The target is YajD, a putative HNH nuclease from Bacillaceae. Its binding site combines helices, strands and loops, and the binder is a nanobody.

Target sequence: MAILKRDEYQCRECRRYGKATQADMVHHVYPMETHPKLAFNNDNLISLCNRCHEKMHNRFDRGFTDKGKEWMDRLADKLIPPT

Starting nanobody: QVQLQESGGGLVMTGGSLRLSCAVSGRTDYISFNAWFRQAPGKEREFVSGMDLRSGRIYSADSVKDRFTISRDKTKNTVYLQMNSLKPEDTAVYYCAALALRLDVPKNPRVIDPYWGQGTQVTVSS

Predicted structure:
Amino acid sequence: MAILKRDEYQCRECRRYGKATQADMVHHVYPMETHPKLAFNNDNLISLCNRCHEKMHNRFDRGFTDKGKEWMDRLADKLIPPT
Amino acid sequence: QVQLQESGGGLVMTGGSLRLSCAVSGRTDYISFNAWFRQAPGKEREFVSGMDLRSGRIYSADSVKDRFTISRDKTKNTVYLQMNSLKPEDTAVYYCAALALRLDVPKNPRVIDPYWGQGTQVTVSS
Repeated sequence: MAILKRDEYQCRECRRYGKATQADMVHHVYPMETHPKLAFNNDNLISLCNRCHEKMHNRFDRGFTDKGKEWMDRLADKLIPPT
Repeated sequence: QVQLQESGGGLVMTGGSLRLSCAVSGRTDYISFNAWFRQAPGKEREFVSGMDLRSGRIYSADSVKDRFTISRDKTKNTVYLQMNSLKPEDTAVYYCAALALRLDVPKNPRVIDPYWGQGTQVTVSS
């Protein structure tokens, strides 16, 4: 429950737009498949509602949408340090 | 909900081998990913190897992928790290970690929490 409690049980994407929406899941911003070292980093974990989570992935080609990439960019300085 | 206890650390000579164990207890049927991390004094914790328990896919850091092998004994709920050809730079505290699904939200399998063990010291001498 630590990630949900940190996020006040609210979708963090909806919160960016001033909306209080209950979170349905915890999402890895940098996916485990490409960044396994970040899988246990709490800063790489965000609470999302189902609708916002669906906006993070392109269902057709399994790539990232602009919304998914925006979150990756927003967190990159903290999660992907320069050498 | 989940407890992790590492064992098998110790002192070993360069070129030697050790097998680390991570006993997993509590609600073990709900673990989706197991991993090993390590931290040397004064350095950041770094990823060593991990296993996706749903797919069986294994991930390893490039520095260890030809020397270290992660494995799991489901009947014992134990994760292992076989470390071969050990070098002094492998000296660190090794941590077991798990991603576990939340049991108090049984109809939402996407709510996960990370768990960490207490660590076991590995020292490789020349």

Residues are numbered sequentially along each chain, not by an antibody scheme. At the start, the binder's Phe33, Ala35, Phe37, Ala97, Leu99, Pro114 and Trp116 surround the target's Phe40, while the third binding loop, CDR3, also reaches a target strand and the target's N-terminus. All structures and binding effects here come from computation rather than experiment. Each candidate is compared with the parent sequence, the best design up to that point.

## Candidate 1

Problem: What does F33D/L99V/P114T do to the starting design?

Solution: It is predicted to destabilize the complex greatly. All three original residues, in CDR1 and CDR3, touch the target's Phe40, and the mutant has no reliable pose. Putting a charge and a hydroxyl into this nonpolar cluster while shortening the leucine probably spoils its packing.

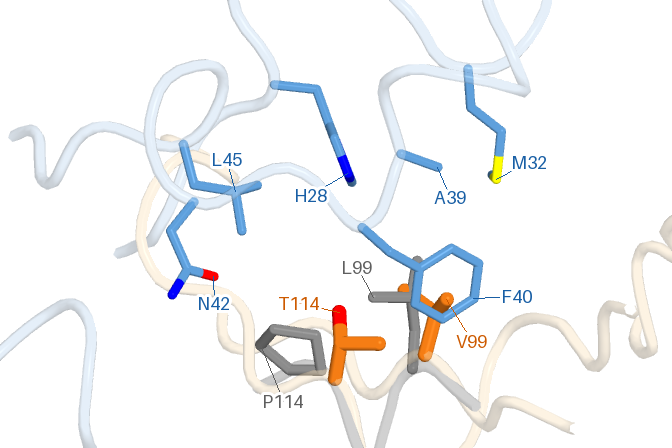
L99V/P114T is overlaid on the parent pose near target Phe40 and Leu45, with old side chains gray, new ones orange and target residues blue. Each close-up shows one of several predicted models, with close polar atoms joined by dashes; a bond that most other predictions lack is treated as absent in the text.

## Candidate 2

Problem: How does Y59R/L99M fare?

Solution: Binding is predicted to be impaired. Tyr59 in CDR2 rests on target Glu33 and Pro36, and Leu99 in CDR3 on target Phe40. Flexible methionine may fit that ring less snugly, but the new contacts are uncertain and neither mutation is tested alone.

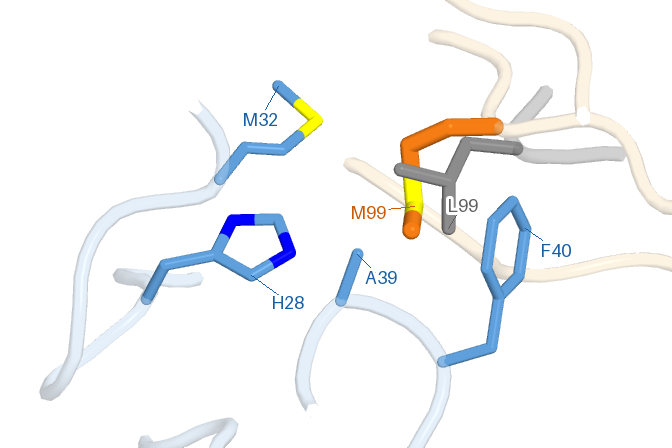
L99M is shown with target Met32, Ala39 and Phe40.

## Candidate 3

Problem: What follows from R110Q/V111A in CDR3?

Solution: The pair is predicted to destabilize the complex, leaving its geometry uncertain. Binder Arg110 forms a backbone hydrogen bond with target Val26, which glutamine could in principle keep. Alanine, however, may be too short to replace binder Val111 against target Leu4.

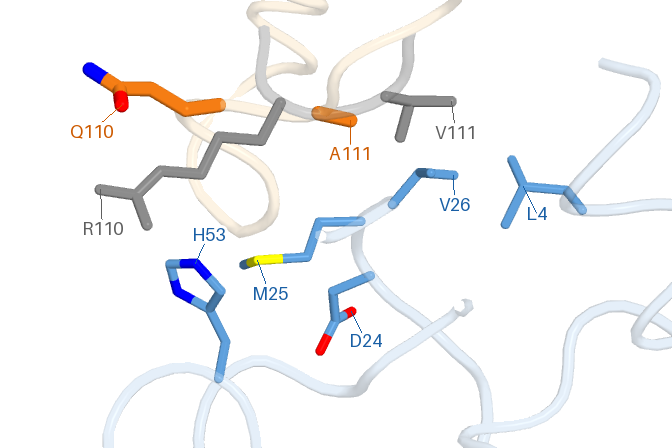
R110Q/V111A appears beside target Leu4, Met25 and Val26.

## Candidate 4

Problem: How does CDR3 respond to R110L/I112A/D113N?

Solution: These mutations are predicted to impair binding. Beyond Arg110's backbone bond, the parent sequence sets Ile112 against target Val26, while its Asp113 touches target Met1 and hydrogen-bonds to the backbone of target Ala2. No dependable pose emerges, though trimming isoleucine plausibly costs hydrophobic contact.

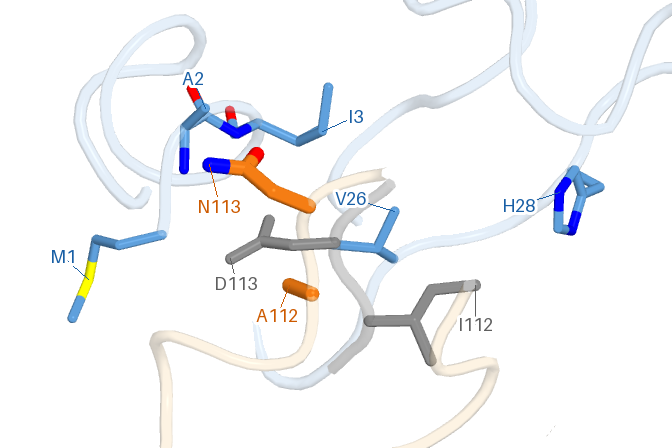
I112A/D113N is overlaid on the parent pose near target Met1, Ala2 and Val26.

## Candidate 5

Problem: What happens when A97V/V111Y enlarges two CDR3 side chains?

Solution: Strong destabilization is predicted. Binder Ala97 meets target Phe40, and binder Val111 meets target Leu4. Either site may lack room for the extra bulk, but the mutant cannot be placed well enough to tell.

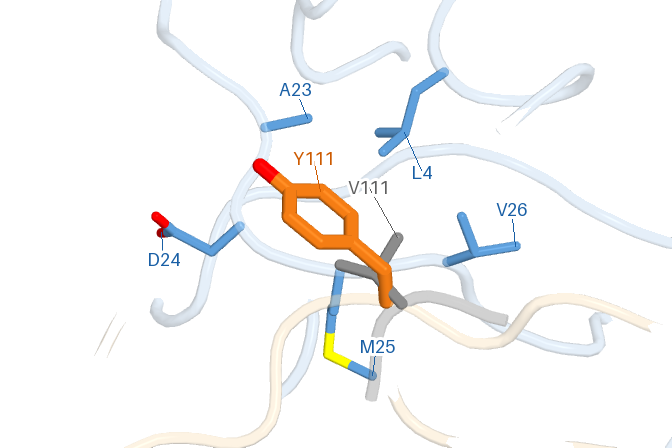
V111Y is drawn with target Leu4, Asp24 and Val26.

## Candidate 6

Problem: What is the effect of A97V/R110Y/P114A?

Solution: It is predicted to impair binding severely, with no clear docking arrangement. Besides replacing the strand-pairing Arg110, it alters binder Ala97 and Pro114, both against target Phe40. Enlarging one and shrinking the other may distort the pocket for that ring.

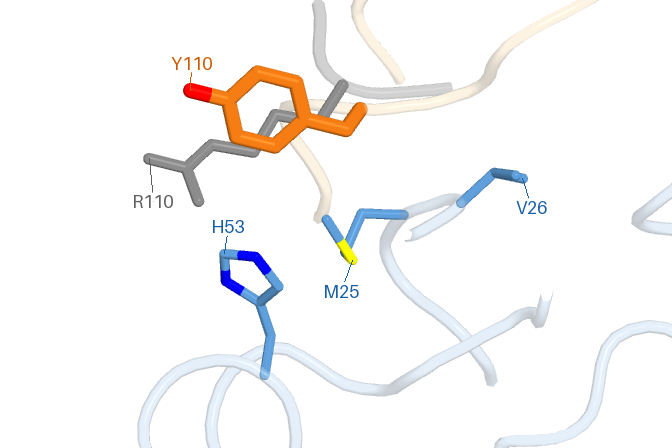
R110Y is overlaid on the parent pose beside target Met25, Val26 and His53.

## Candidate 7

Problem: How does Y59G/L99D/I112L compare with the parent sequence?

Solution: The complex is predicted to be much less stable, and its pose is unresolved. Glycine removes the CDR2 ring that covers target Pro36, and leucine reshapes the contact with target Val26. Aspartate would bring a charge against target Phe40, where shedding water is probably costly.

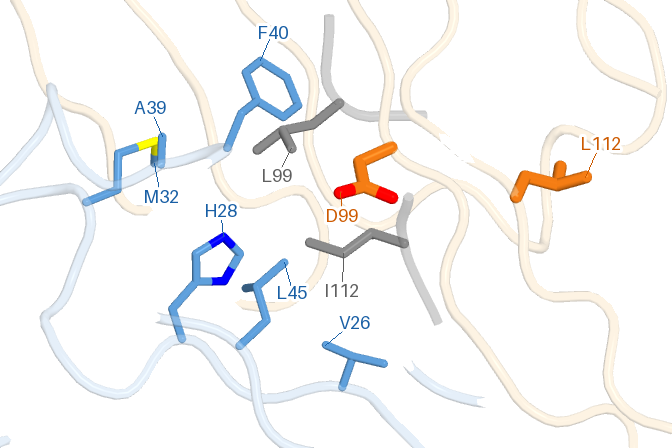
L99D/I112L is shown among target Val26, Phe40 and Leu45.

## Candidate 8

Problem: What does A97I/R102Y do in CDR3?

Solution: It is predicted to destabilize the complex sharply. The original alanine touches target Phe40, and the arginine lies against target Met1. Isoleucine may crowd the ring, although there is no trustworthy pose to confirm this.

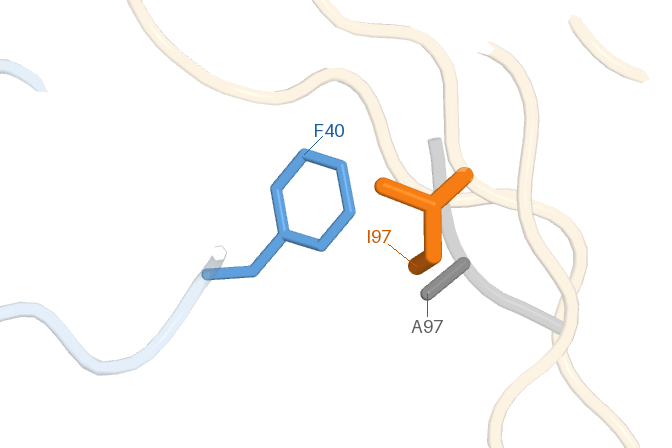
A97I is drawn next to target Phe40.

## Candidate 9

Problem: What comes of Y59F/A97S/I112L?

Solution: Binding is predicted to be greatly impaired, and the new contacts cannot be assigned. The binder loses a hydroxyl near target Glu33, gains one near target Phe40 and shifts a branch near target Val26. Even conservative changes can apparently upset a fit when combined.

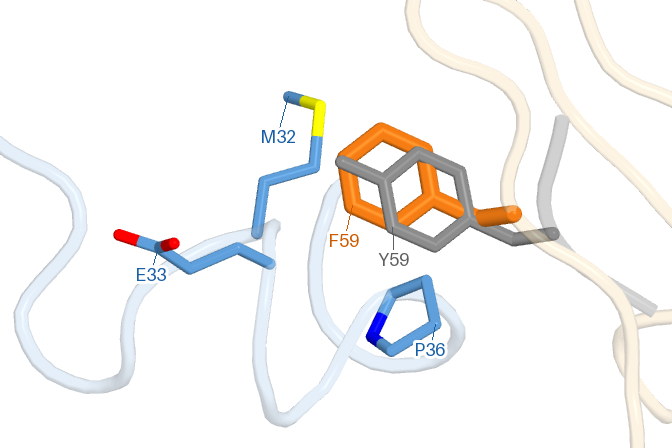
Y59F appears with target Met32, Glu33 and Pro36.

## Candidate 10

Problem: How does R57Y/Y59R/R102M affect the complex?

Solution: A large destabilization is predicted. In CDR2, Arg57 only grazes target Glu33, while Tyr59 lies on it; in CDR3, Arg102 meets target Met1. Without a settled mutant pose, these contacts do not identify the cause.

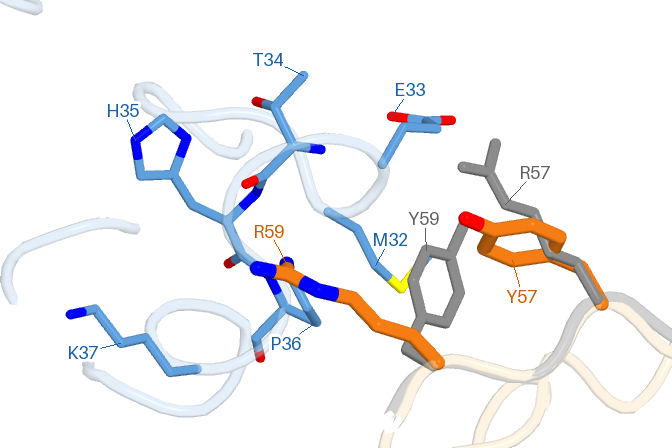
R57Y/Y59R is overlaid on the parent pose near target Glu33 and Pro36.

## Candidate 11

Problem: What follows from N108R/D113E in CDR3?

Solution: Predicted binding is essentially unchanged, so the starting design remains the parent sequence. Binder position 108 has no lasting target contact either way. Glu113 keeps aspartate's charge, its contact with target Met1 and its hydrogen bond to the backbone of target Ala2, which may explain the tolerance.

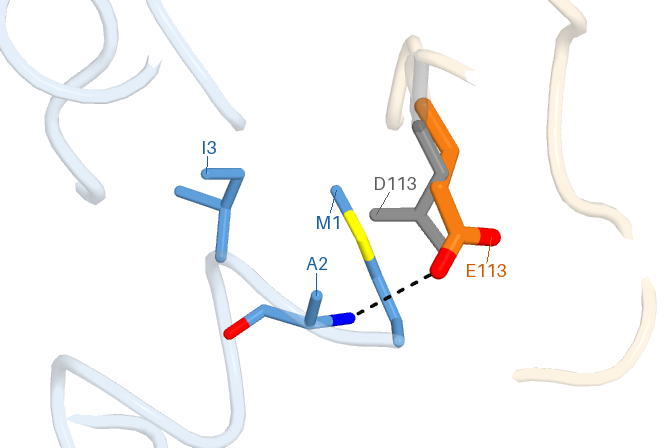
D113E is shown beside target Met1, Ala2 and Ile3.

## Candidate 12

Problem: What is the effect of N34V/P109V?

Solution: It is predicted to stabilize the complex greatly and becomes the parent sequence. Position 34 in CDR1 makes no steady contact before or after, but Val109 in CDR3, unlike the proline, settles against target Leu4 and Asp24. Binder Lys107 now reaches target Tyr9, and binder Arg110 gains a backbone-to-backbone hydrogen bond with target Asp24 and a hydrogen bond to target Asn50.

Valine suits extended strands, whereas proline restricts the backbone, so CDR3 may now pair better with the target strand. Val34 could also contribute from within the nanobody.

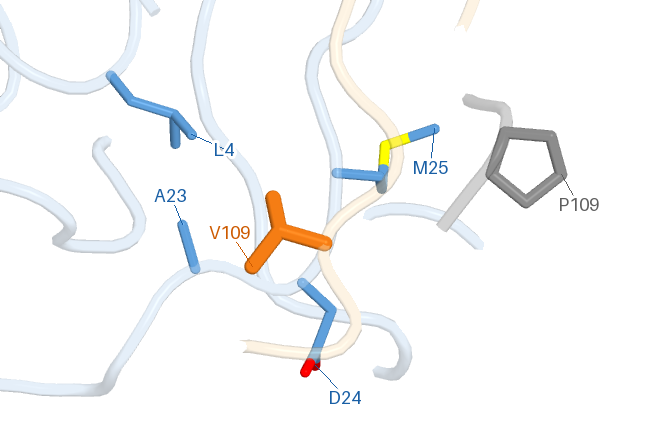
P109V is shown near target Leu4 and Asp24, with the old binder overlaid on the new pose.

## Candidate 13

Problem: How does the new parent sequence respond to R102K/K107P/I112M?

Solution: Binding is predicted to be severely impaired, with no reliable pose. Binder Arg102 and Lys107 lean on target Met1 and Tyr9, respectively, and binder Ile112 now nestles among target Val26, His28 and Leu45. Proline may bend the loop, and methionine may fill that hollow poorly.

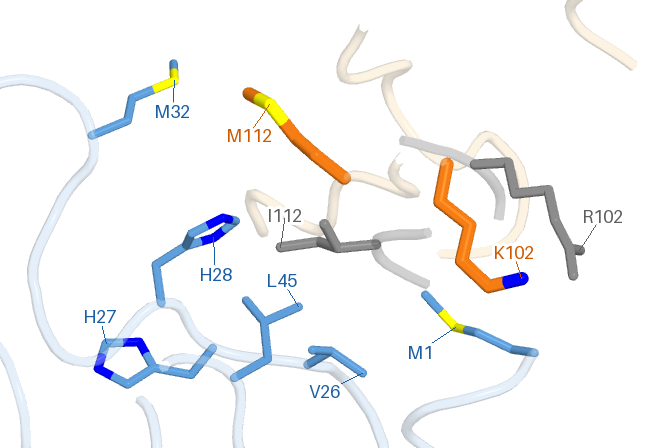
R102K/I112M is drawn with target Met1, Val26, His28 and Leu45.

## Candidate 14

Problem: What does A97L/V111L/D113G do?

Solution: It is predicted to destabilize the complex substantially. The leucines add bulk where the binder meets target Phe40 and Met1, and glycine replaces the aspartate that hydrogen-bonds to that methionine's backbone. Crowding and a looser loop are plausible causes, though the pose is uncertain.

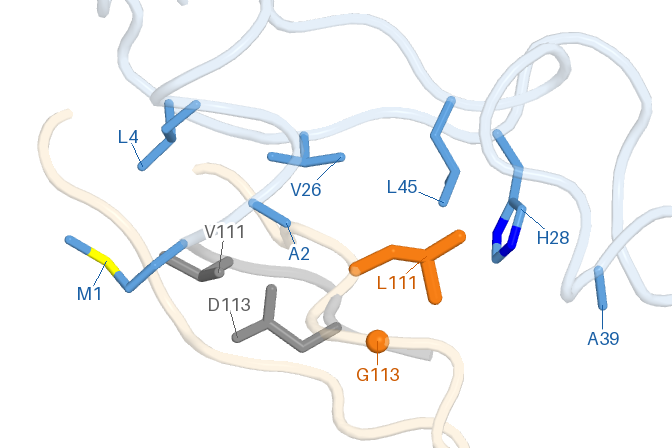
V111L/D113G is overlaid on the parent pose near target Met1, Ala2 and Leu4.

## Candidate 15

Problem: How does A97S/V109N/P114L fare?

Solution: A major impairment of binding is predicted, without a well-defined pose. Polar groups replace nonpolar ones against target Phe40 and Leu4, and leucine replaces the compact proline against target Phe40 and Leu45. Any of these could disturb hydrophobic packing.

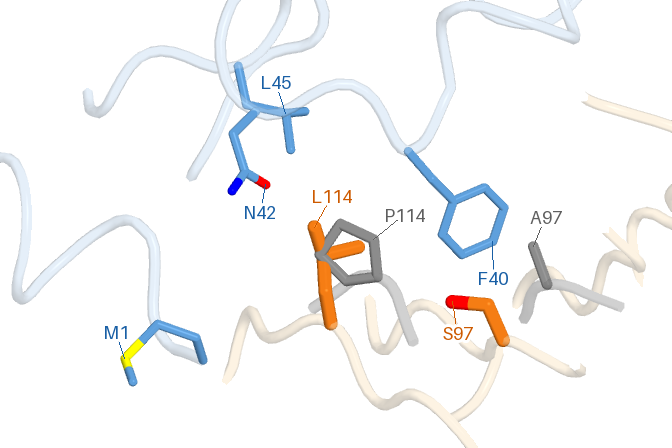
A97S/P114L appears with target Phe40, Asn42 and Leu45.

## Candidate 16

Problem: What comes of R102Y/K107R/P114V?

Solution: It is predicted to improve binding, and all three mutations are carried forward. Binder Tyr102 only brushes target Met1, but binder Arg107 spans target Met1 and Tyr9, where lysine reaches only the tyrosine. Binder Val114 keeps target Phe40 and gives up target Leu45. Arginine's broader reach may outweigh the lost packing, though no mutation is isolated.

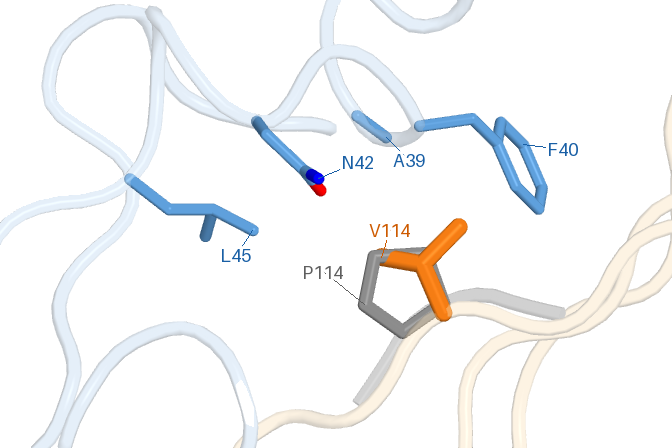
P114V is shown with target Ala39, Phe40 and Leu45.

## Candidate 17

Problem: What happens with Y102F/R110K/I112T?

Solution: The complex is predicted to be strongly destabilized. Binder Lys110 preserves the backbone pairing with target Asp24 and Val26, and binder Phe102 loses only a marginal contact. Binder Thr112 retains target Val26 and Leu45 but loses target His28, so this smaller, more polar side chain is a likely contributor. A new bond from binder Asp113 to the backbone of target Ala2 does not compensate.

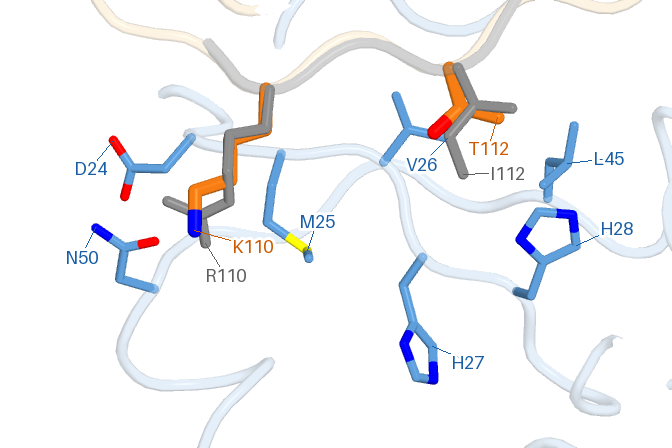
R110K/I112T is drawn with target Asp24, Val26, His28 and Leu45.

## Candidate 18

Problem: How does Y59R/V111I compare?

Solution: Predicted stability stays about level, and the parent sequence is kept. Binder Arg59 still touches target Pro36 and hydrogen-bonds to the backbone of target Glu33, while binder Ile111 adds target Leu4 to its Met1 contact. Other contacts appear, including binder Leu99 with target Met32, but binder Phe33 leaves target Phe40. The gains and losses may cancel.

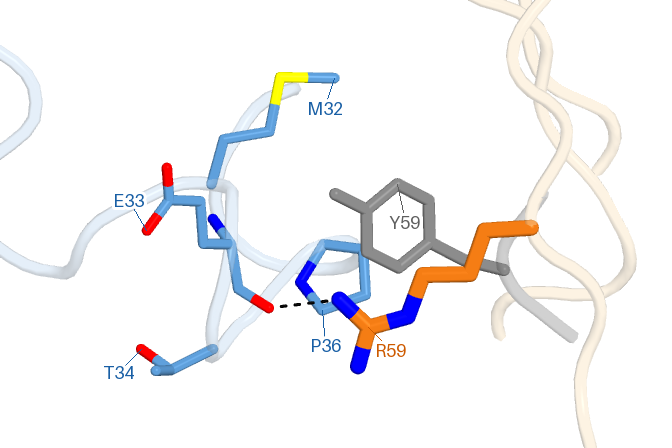
Y59R appears beside target Glu33 and Pro36.

## What the target wants

The best design is candidate 16, carrying N34V/R102Y/K107R/P109V/P114V. It is predicted to bind far better than the start, with moderate confidence in the modelled interface.

Final sequence: QVQLQESGGGLVMTGGSLRLSCAVSGRTDYISFVAWFRQAPGKEREFVSGMDLRSGRIYSADSVKDRFTISRDKTKNTVYLQMNSLKPEDTAVYYCAALALYLDVPRNVRVIDVYWGQGTQVTVSS

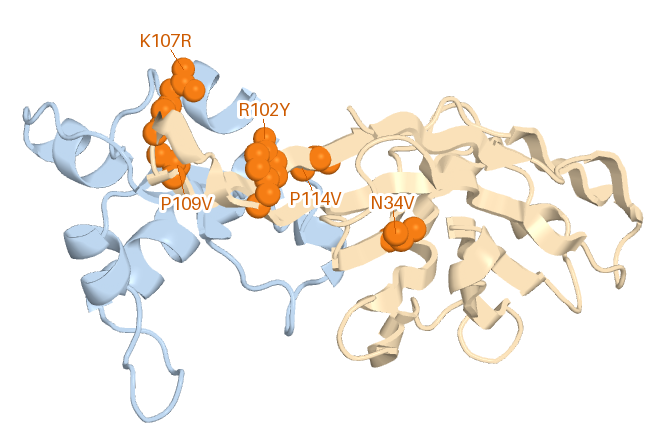
The whole final complex shows the target in pale blue, the binder in pale orange and side chains changed from the start as orange spheres.

The predictions favor a nonpolar pocket around target Phe40, built from the binder's aromatic Phe33, Phe37 and Trp116, small Ala35 and Ala97, and aliphatic Leu99 and Val114. Nearby, binder Phe47 and Tyr59 cover target Pro36, although arginine at 59 is tolerated in one combination.

They also favor a CDR3 that pairs with target Asp24 and Val26 through the backbone of binder position 110, flanked by branched hydrophobic residues: Val109, valine or isoleucine at 111, and Ile112. Toward the target's N-terminus, they favor a long side chain such as arginine at binder position 107 and an acidic hydrogen-bond acceptor at 113.

The changes to avoid appear to be charged or polar groups in the Phe40 pocket and replacements of binder Ala97, Leu99 or Ile112. Every candidate with such a change is predicted to impair binding, although each also carries other mutations.